# Antibody variants against a Buchnera iron-trafficking protein

A loop phenylalanine stands out in this site on the probable Fe(2+)-trafficking protein of Buchnera aphidicola subsp. Acyrthosiphon pisum, with both chains of the starting antibody Fv gathered around it. All structures and binding effects described here are computed, and none is measured in a laboratory.

Target: MNRIIFCTFFKKKSEGQDFQSYPGKLGKKIYDQISKKAWEKWIEKQTILINEENLNMFNLEHRKKIEKYMKLFLFKK

Starting Fv: VH: EVQLVQSGAEVKKPGSSVKVSCKASGGLFSYQPMSWVRQAPGQGLEWMGVILPAFDVTNYAQKFQGRVTITADESTSTAYMELSSLRSEDTAVYYCARGIIPSSRFFSWGQGTLVTVSS VL: NFMLTQPHSVSESPGKTVTISCTRSSGSIGSNDVQWYQQRPGSAPTTVIYENDERASGVPDRFSGSIDSSSNSASLTISGLKTEDEADYYCQSSDDSNEEQVFGGGTKLTVL

Predicted structure:
Amino acid sequence: MNRIIFCTFFKKKSEGQDFQSYPGKLGKKIYDQISKKAWEKWIEKQTILINEENLNMFNLEHRKKIEKYMKLFLFKK
Amino acid sequence: EVQLVQSGAEVKKPGSSVKVSCKASGGLFSYQPMSWVRQAPGQGLEWMGVILPAFDVTNYAQKFQGRVTITADESTSTAYMELSSLRSEDTAVYYCARGIIPSSRFFSWGQGTLVTVSS
Amino acid sequence: NFMLTQPHSVSESPGKTVTISCTRSSGSIGSNDVQWYQQRPGSAPTTVIYENDERASGVPDRFSGSIDSSSNSASLTISGLKTEDEADYYCQSSDDSNEEQVFGGGTKLTVL
């Protein structure tokens, strides 16, 4: 049993991630506020978005688009 | 934490090929872009290319286009870099470096693999 | 494509401050984030600064980064120099025209 956090996505106490997997200030916010299960749901959503919109994750504009979706998915209603 | 462990040092003859492995432990390997960066003795860092395993896409630095092949095996969480038509100037330490999409930043580095090309 | 130019070496005494420059040859320094890496002899690089001015986890606050549009450059500043800061330092940014990663040539910091 690991770190318990208040997950902003689920709005309840949930198991947090084992370590900060995303870099930077946003990565620290995700580590502090987004549960392991919520992060897994984002990964599933990200895969769908990339495939359906035919995005190239080596392209800066496409990465910015996905990061924007990530913030909205994890932190907005 | 994710750790990157690379294969051991290699000694190669000019004209041959080398394939270096980089095994990742933990994390979501398939969504972690794996870059390869080399460093010749006494020289700086040089980016060679990247793979994103989940989508099986690569991008290679123009300098290495046609000589480098980067692959990944999701079942073993291992990335590979193969450099062909080796020359003495390819003598370098080869590093793997991990990111995570959508970020392009390098998050962690392997220990490095020395490849020596000599006759 | 662009290049990132760093001084080959810099030196300074313990307790003093040093600044390492990273000048972009074409296009704007502000177009993409600049990262800074530290590499000690015989070791792999480690990140010290990301996103121009953010310290990586565990990096002391005496390390700072900045960019300057007028000189088209990034800077790594290390105050209160310690002997353990002696290392090679590399800047890095992305080239969106070909989606490549570009490293500066590296700067050897000597603490005397």

Numbering is sequential along each chain, without an antibody scheme. The phenylalanine, target F58, meets CDR-H2 and CDR-L3. CDR-H3 lies between the target's Y22–P23 loop and the helical surface bearing R63.

## 1. Heavy-chain position 104

The predicted outcome of S to D at heavy-chain position 104 is a slight gain in binding. The CDR-H3 serine rests against target R63. Aspartate keeps that contact and adds a salt bridge, so pairing with the arginine's positive charge is the likely benefit. This variant becomes the parent, the design on which further mutations are made.

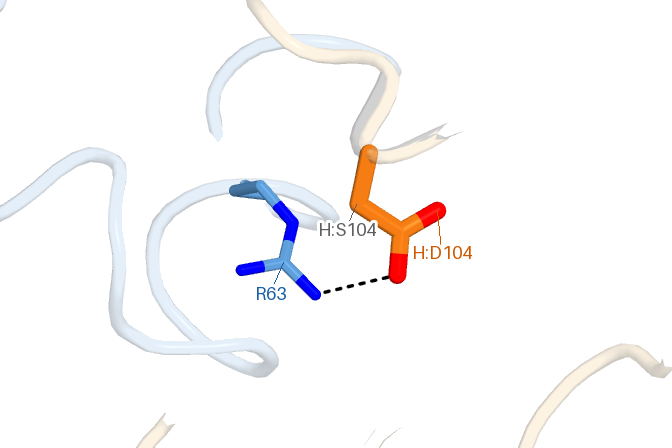
Heavy-chain S to D at position 104 beside target R63, with the old side chain gray, the new one orange and the target blue. The close-ups each come from a single predicted structure, whose polar contacts are dashed; the text counts only contacts that most of the models share.

## 2. Heavy-chain positions 57, 100 and 102

Once the heavy chain takes V to A at position 57, I to Y at 100 and P to L at 102, the Fv is predicted to bind slightly more tightly. In CDR-H2, A57 still touches target F58. In CDR-H3, Y100 spreads across target S21, Y22 and P23, where isoleucine reaches only Y22. L102 keeps proline's contacts with target Y22, R63, I66, E67 and M70 but loses the backbone hydrogen bond to R63.

The broader aromatic contact may outweigh that loss and a few others nearby, although the mutations cannot be credited separately. All three carry forward.

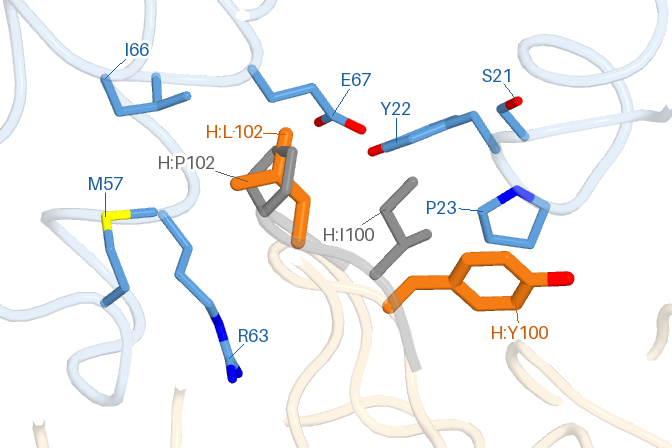
Heavy-chain P to L at position 102 and I to Y at 100, among target S21, Y22, P23, M57, R63, I66 and E67.

## 3. Heavy-chain position 54

With A to I at heavy-chain position 54, predicted binding goes down. Neither residue makes a steady target contact from this CDR-H2 position, and the variant even gains contacts elsewhere, including a salt bridge from light-chain E54 to target K28. The contacts do not explain the loss. The parent keeps alanine.

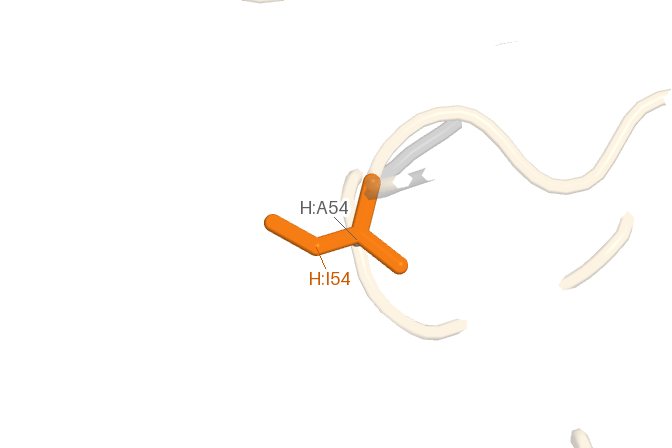
Heavy-chain A to I at position 54, with no target residue near enough to draw.

## 4. Light-chain positions 94 and 96

With S to H at light-chain position 94 and D to N at 96 installed, the Fv is expected to prove a superior binder. Both sit in CDR-L3. Serine has no steady partner, whereas histidine reaches the backbone of target F58 with a hydrogen bond. Asparagine lies against target L60 as aspartate does, and a neutral amide may suit that hydrophobic neighbor better than a charge. Heavy-chain S103 also gains a backbone hydrogen bond to target R63. Either mutation could be responsible, and both enter the parent.

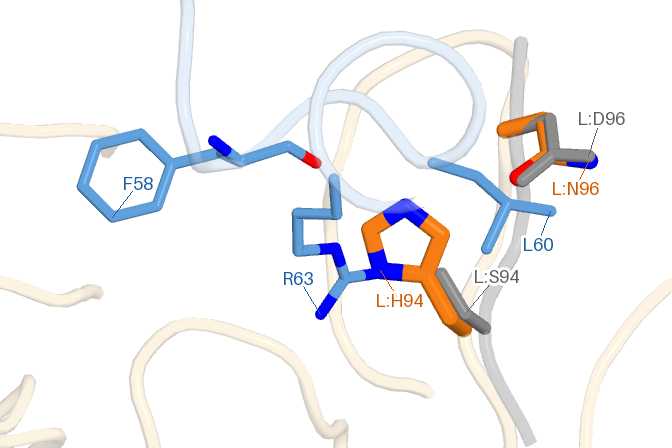
Light-chain S to H at position 94 and D to N at 96, with target F58, L60 and R63.

## 5. Heavy-chain position 100

Applied to the parent, Y to P at heavy-chain position 100 is predicted to disfavor binding strongly. Tyrosine covers target S21, Y22 and P23, but proline touches only P23. The next three CDR-H3 residues also lose contacts, with target Q46, E67 and R63, despite some new packing elsewhere. Proline probably both removes a broad surface and constrains the loop's backbone. Tyrosine stays.

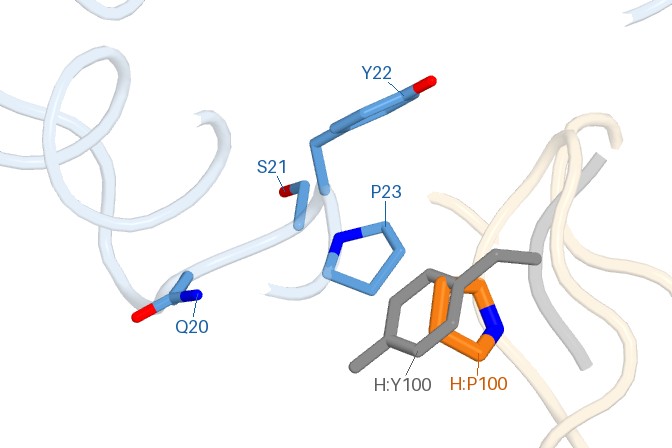
Heavy-chain Y to P at position 100, beside target Q20, S21, Y22 and P23.

## 6. Light-chain position 99

The computed outcome of E to I at light-chain position 99 is a loss of binding. Both side chains lie against target F58 and N59 from CDR-L3, but only glutamate can hydrogen-bond to N59. New contacts elsewhere do not compensate, which suggests that this spot suits a polar side chain. The parent retains glutamate.

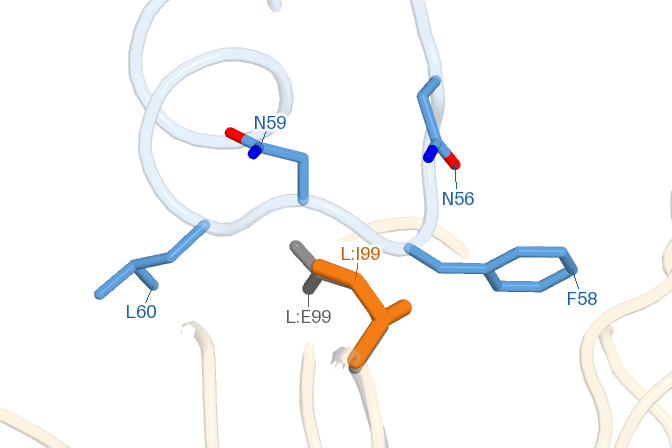
Light-chain E to I at position 99, with target N56, F58, N59 and L60.

## 7. Heavy-chain position 58

With T to F at heavy-chain position 58, the Fv is predicted to bind much as before. This CDR-H2 residue only grazes target F58 in either form, so the added ring apparently finds little to engage. The mutation is not kept.

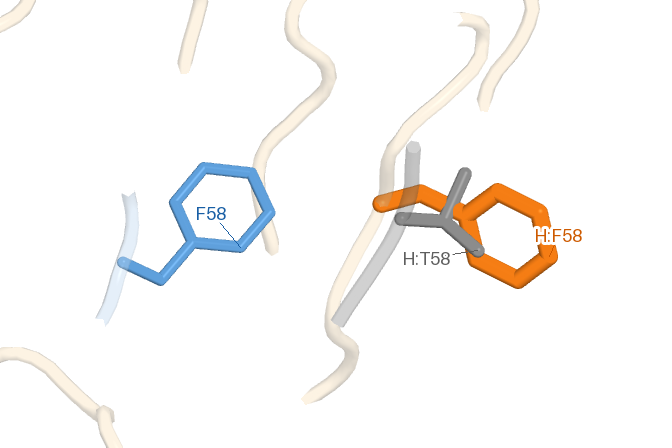
Heavy-chain T to F at position 58, near the target's own F58.

## 8. Heavy-chain position 57

After A to F at heavy-chain position 57, modelled binding falls. Alanine touches target F58, and phenylalanine adds I50. Across the interface, however, heavy-chain Y100 loses target S21 and Y22. Accommodating the ring in CDR-H2 may shift the Fv at the expense of CDR-H3. Alanine remains.

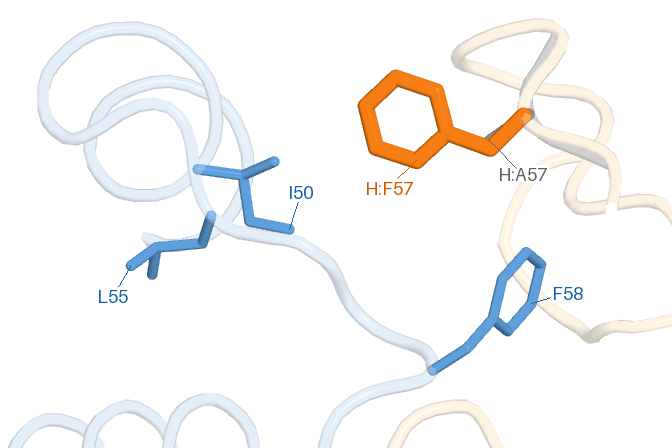
Heavy-chain A to F at position 57, among target I50, L55 and F58.

## 9. Heavy-chain position 100 and light-chain position 94

With Y to F at heavy-chain position 100 and H to A at light-chain position 94, the Fv is expected to be an equivalent binder. Phenylalanine covers target S21, Y22 and P23 just as tyrosine does, while alanine gives up the hydrogen bond to the target F58 backbone. Neither that bond nor the tyrosine hydroxyl appears essential, though the mutations could offset each other. The parent is unchanged.

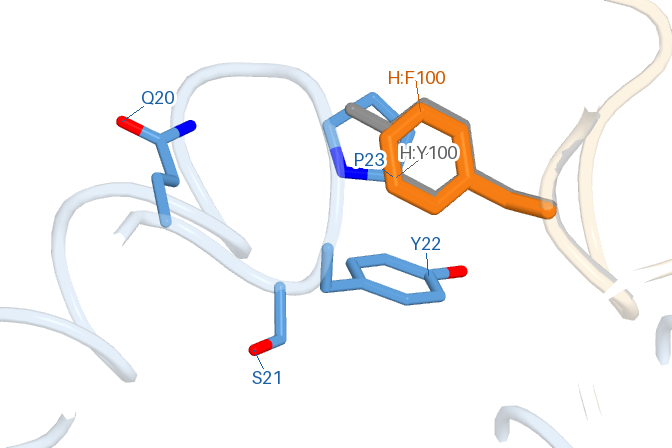
Heavy-chain Y to F at position 100, against target Q20, S21, Y22 and P23.

## 10. Heavy-chain position 55

Applied to the parent, F to Y at heavy-chain position 55 is predicted to be roughly neutral. The CDR-H2 ring stays on target T47 and I50, and tyrosine adds hydrogen bonds to Q46 and T47. These may merely repay the cost of taking a hydroxyl out of water, or balance hydrogen bonds lost at target R63 and G24. Phenylalanine is retained.

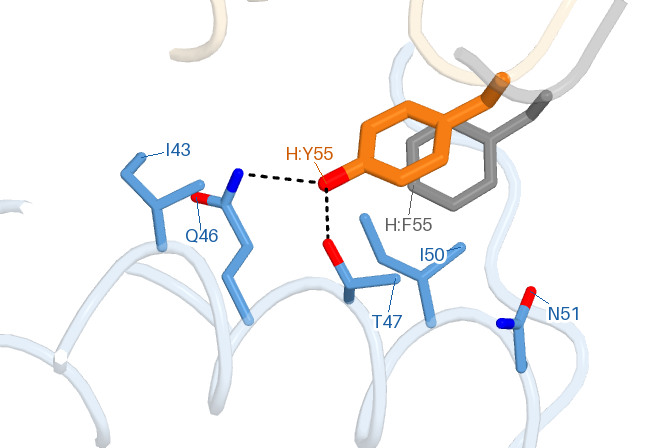
Heavy-chain F to Y at position 55, along target I43, Q46, T47, I50 and N51.

## 11. Heavy-chain positions 28 and 103

The predicted outcome of L to F at heavy-chain position 28 with S to E at 103 is weaker binding. In CDR-H1, residue 28 trades target I43 for F19 and S21. In CDR-H3, glutamate keeps the backbone hydrogen bond to target R63 and touches P23, but forms no salt bridge. Heavy-chain Y100 again loses target S21 and Y22, a plausible cost that cannot be assigned to either mutation alone. Neither is kept.

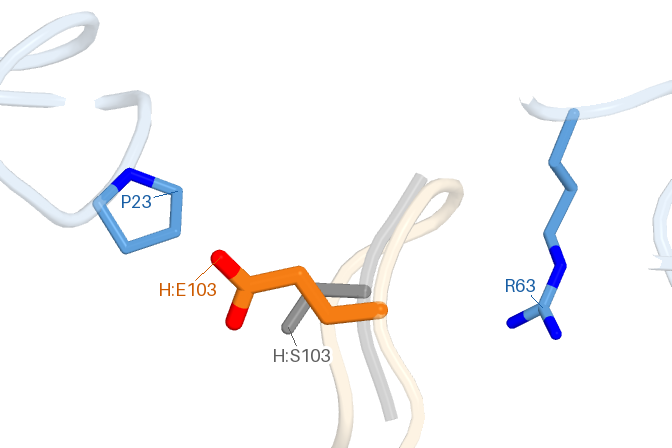
Heavy-chain S to E at position 103, with target P23 and R63.

## 12. Heavy-chain position 51

With I to V at heavy-chain position 51, the Fv is computed to bind about as well as the parent. Both CDR-H2 residues scarcely reach target F58, so trimming one carbon probably removes little from the interface. Isoleucine stays.

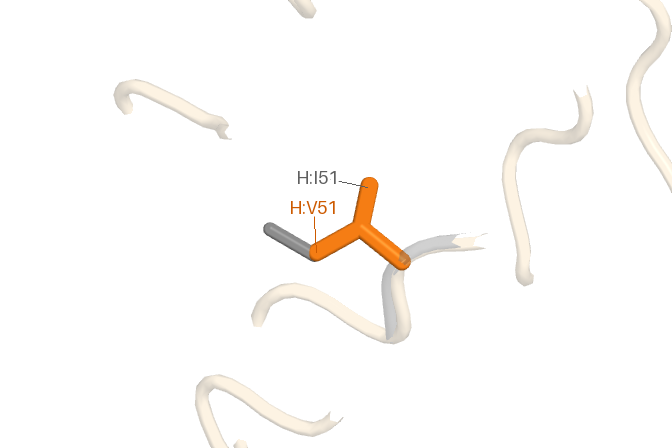
Heavy-chain I to V at position 51, with no target residue close enough to show.

## 13. Heavy-chain position 105

With R to H at heavy-chain position 105, predicted binding goes up. Arginine only brushes target P23, whereas histidine settles against it, and heavy-chain F55 gains target N51. Flat rings often pack well on proline, which may explain the gain even though heavy-chain S103 loses its backbone bond to target R63. This CDR-H3 mutation joins the parent.

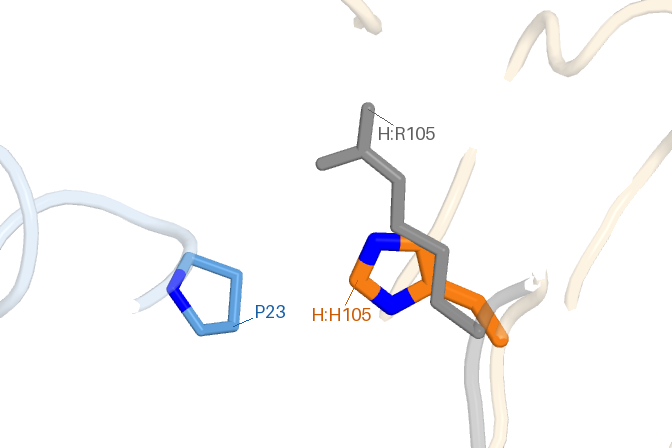
Heavy-chain R to H at position 105, beside target P23.

## 14. Heavy-chain positions 100, 101 and 102

With heavy-chain Y to V at position 100, I to Y at 101 and L to V at 102 installed, the Fv is expected to prove a far inferior binder. In the parent, Y100 covers target S21 through P23, I101 meets Q46 and M57, and L102 contacts Y22, R63, I66 and E67. The variant cannot be placed reliably on the target, so its contacts are unknown. Shrinking two side chains while enlarging the one between them plausibly spoils the fit of CDR-H3. The parent stands.

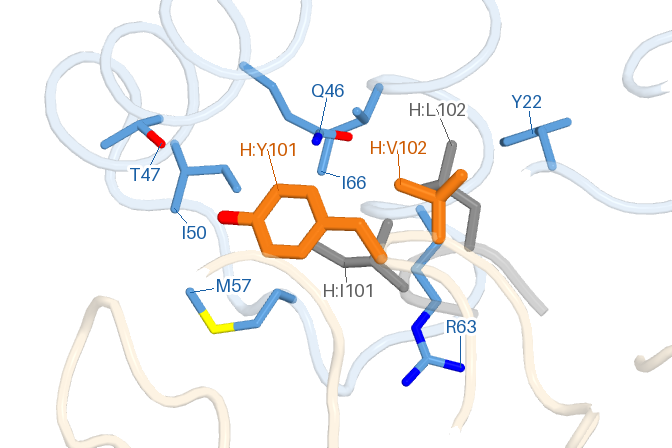
Heavy-chain L to V at position 102 and I to Y at 101, with target Y22, Q46, T47, I50, M57, R63 and I66.

## What the target asks of a binder

Variant 13 is the best overall, with a confidently modelled interface and far better predicted binding than the start. It carries heavy-chain A57, Y100, L102, D104 and H105, with light-chain H94 and N96.

Final Fv: VH: EVQLVQSGAEVKKPGSSVKVSCKASGGLFSYQPMSWVRQAPGQGLEWMGVILPAFDATNYAQKFQGRVTITADESTSTAYMELSSLRSEDTAVYYCARGYILSDHFFSWGQGTLVTVSS VL: NFMLTQPHSVSESPGKTVTISCTRSSGSIGSNDVQWYQQRPGSAPTTVIYENDERASGVPDRFSGSIDSSSNSASLTISGLKTEDEADYYCQSHDNSNEEQVFGGGTKLTVL

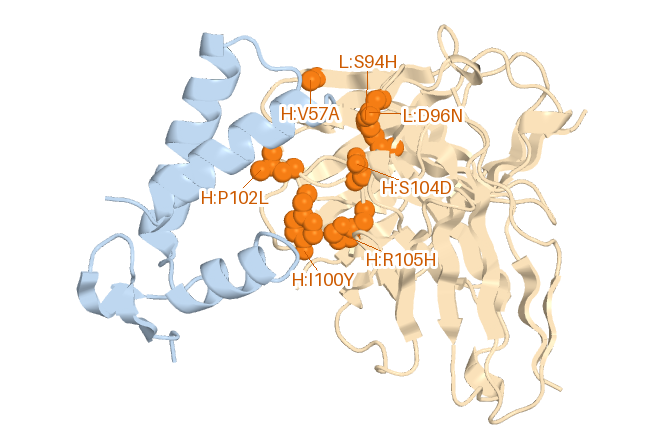
The final complex, with the target pale blue, the Fv pale orange and side chains that differ from the start as orange spheres.

In heavy-chain CDR-H3, the predictions favor an aromatic ring at 100 across target S21 through P23, histidine at 105 against P23, and aspartate at 104 opposite R63. Aliphatic I101 and L102 complete the packing, though neither is varied alone.

Around target F58, the favored design uses heavy-chain V50, L52, N59 and a small residue at 57, with a polar glutamate at light-chain 99. Light-chain H94 and N96 help as a pair, although the histidine may be dispensable. Either phenylalanine or tyrosine at heavy-chain 55 serves against target T47 and I50.

The predictions argue against added bulk at heavy-chain 54 or 57, proline at heavy-chain 100, isoleucine at light-chain 99, and the combined mutations of variants 11 and 14. Extra contacts alone are a poor guide, particularly when they come at the cost of heavy-chain Y100's hold on target S21 and Y22.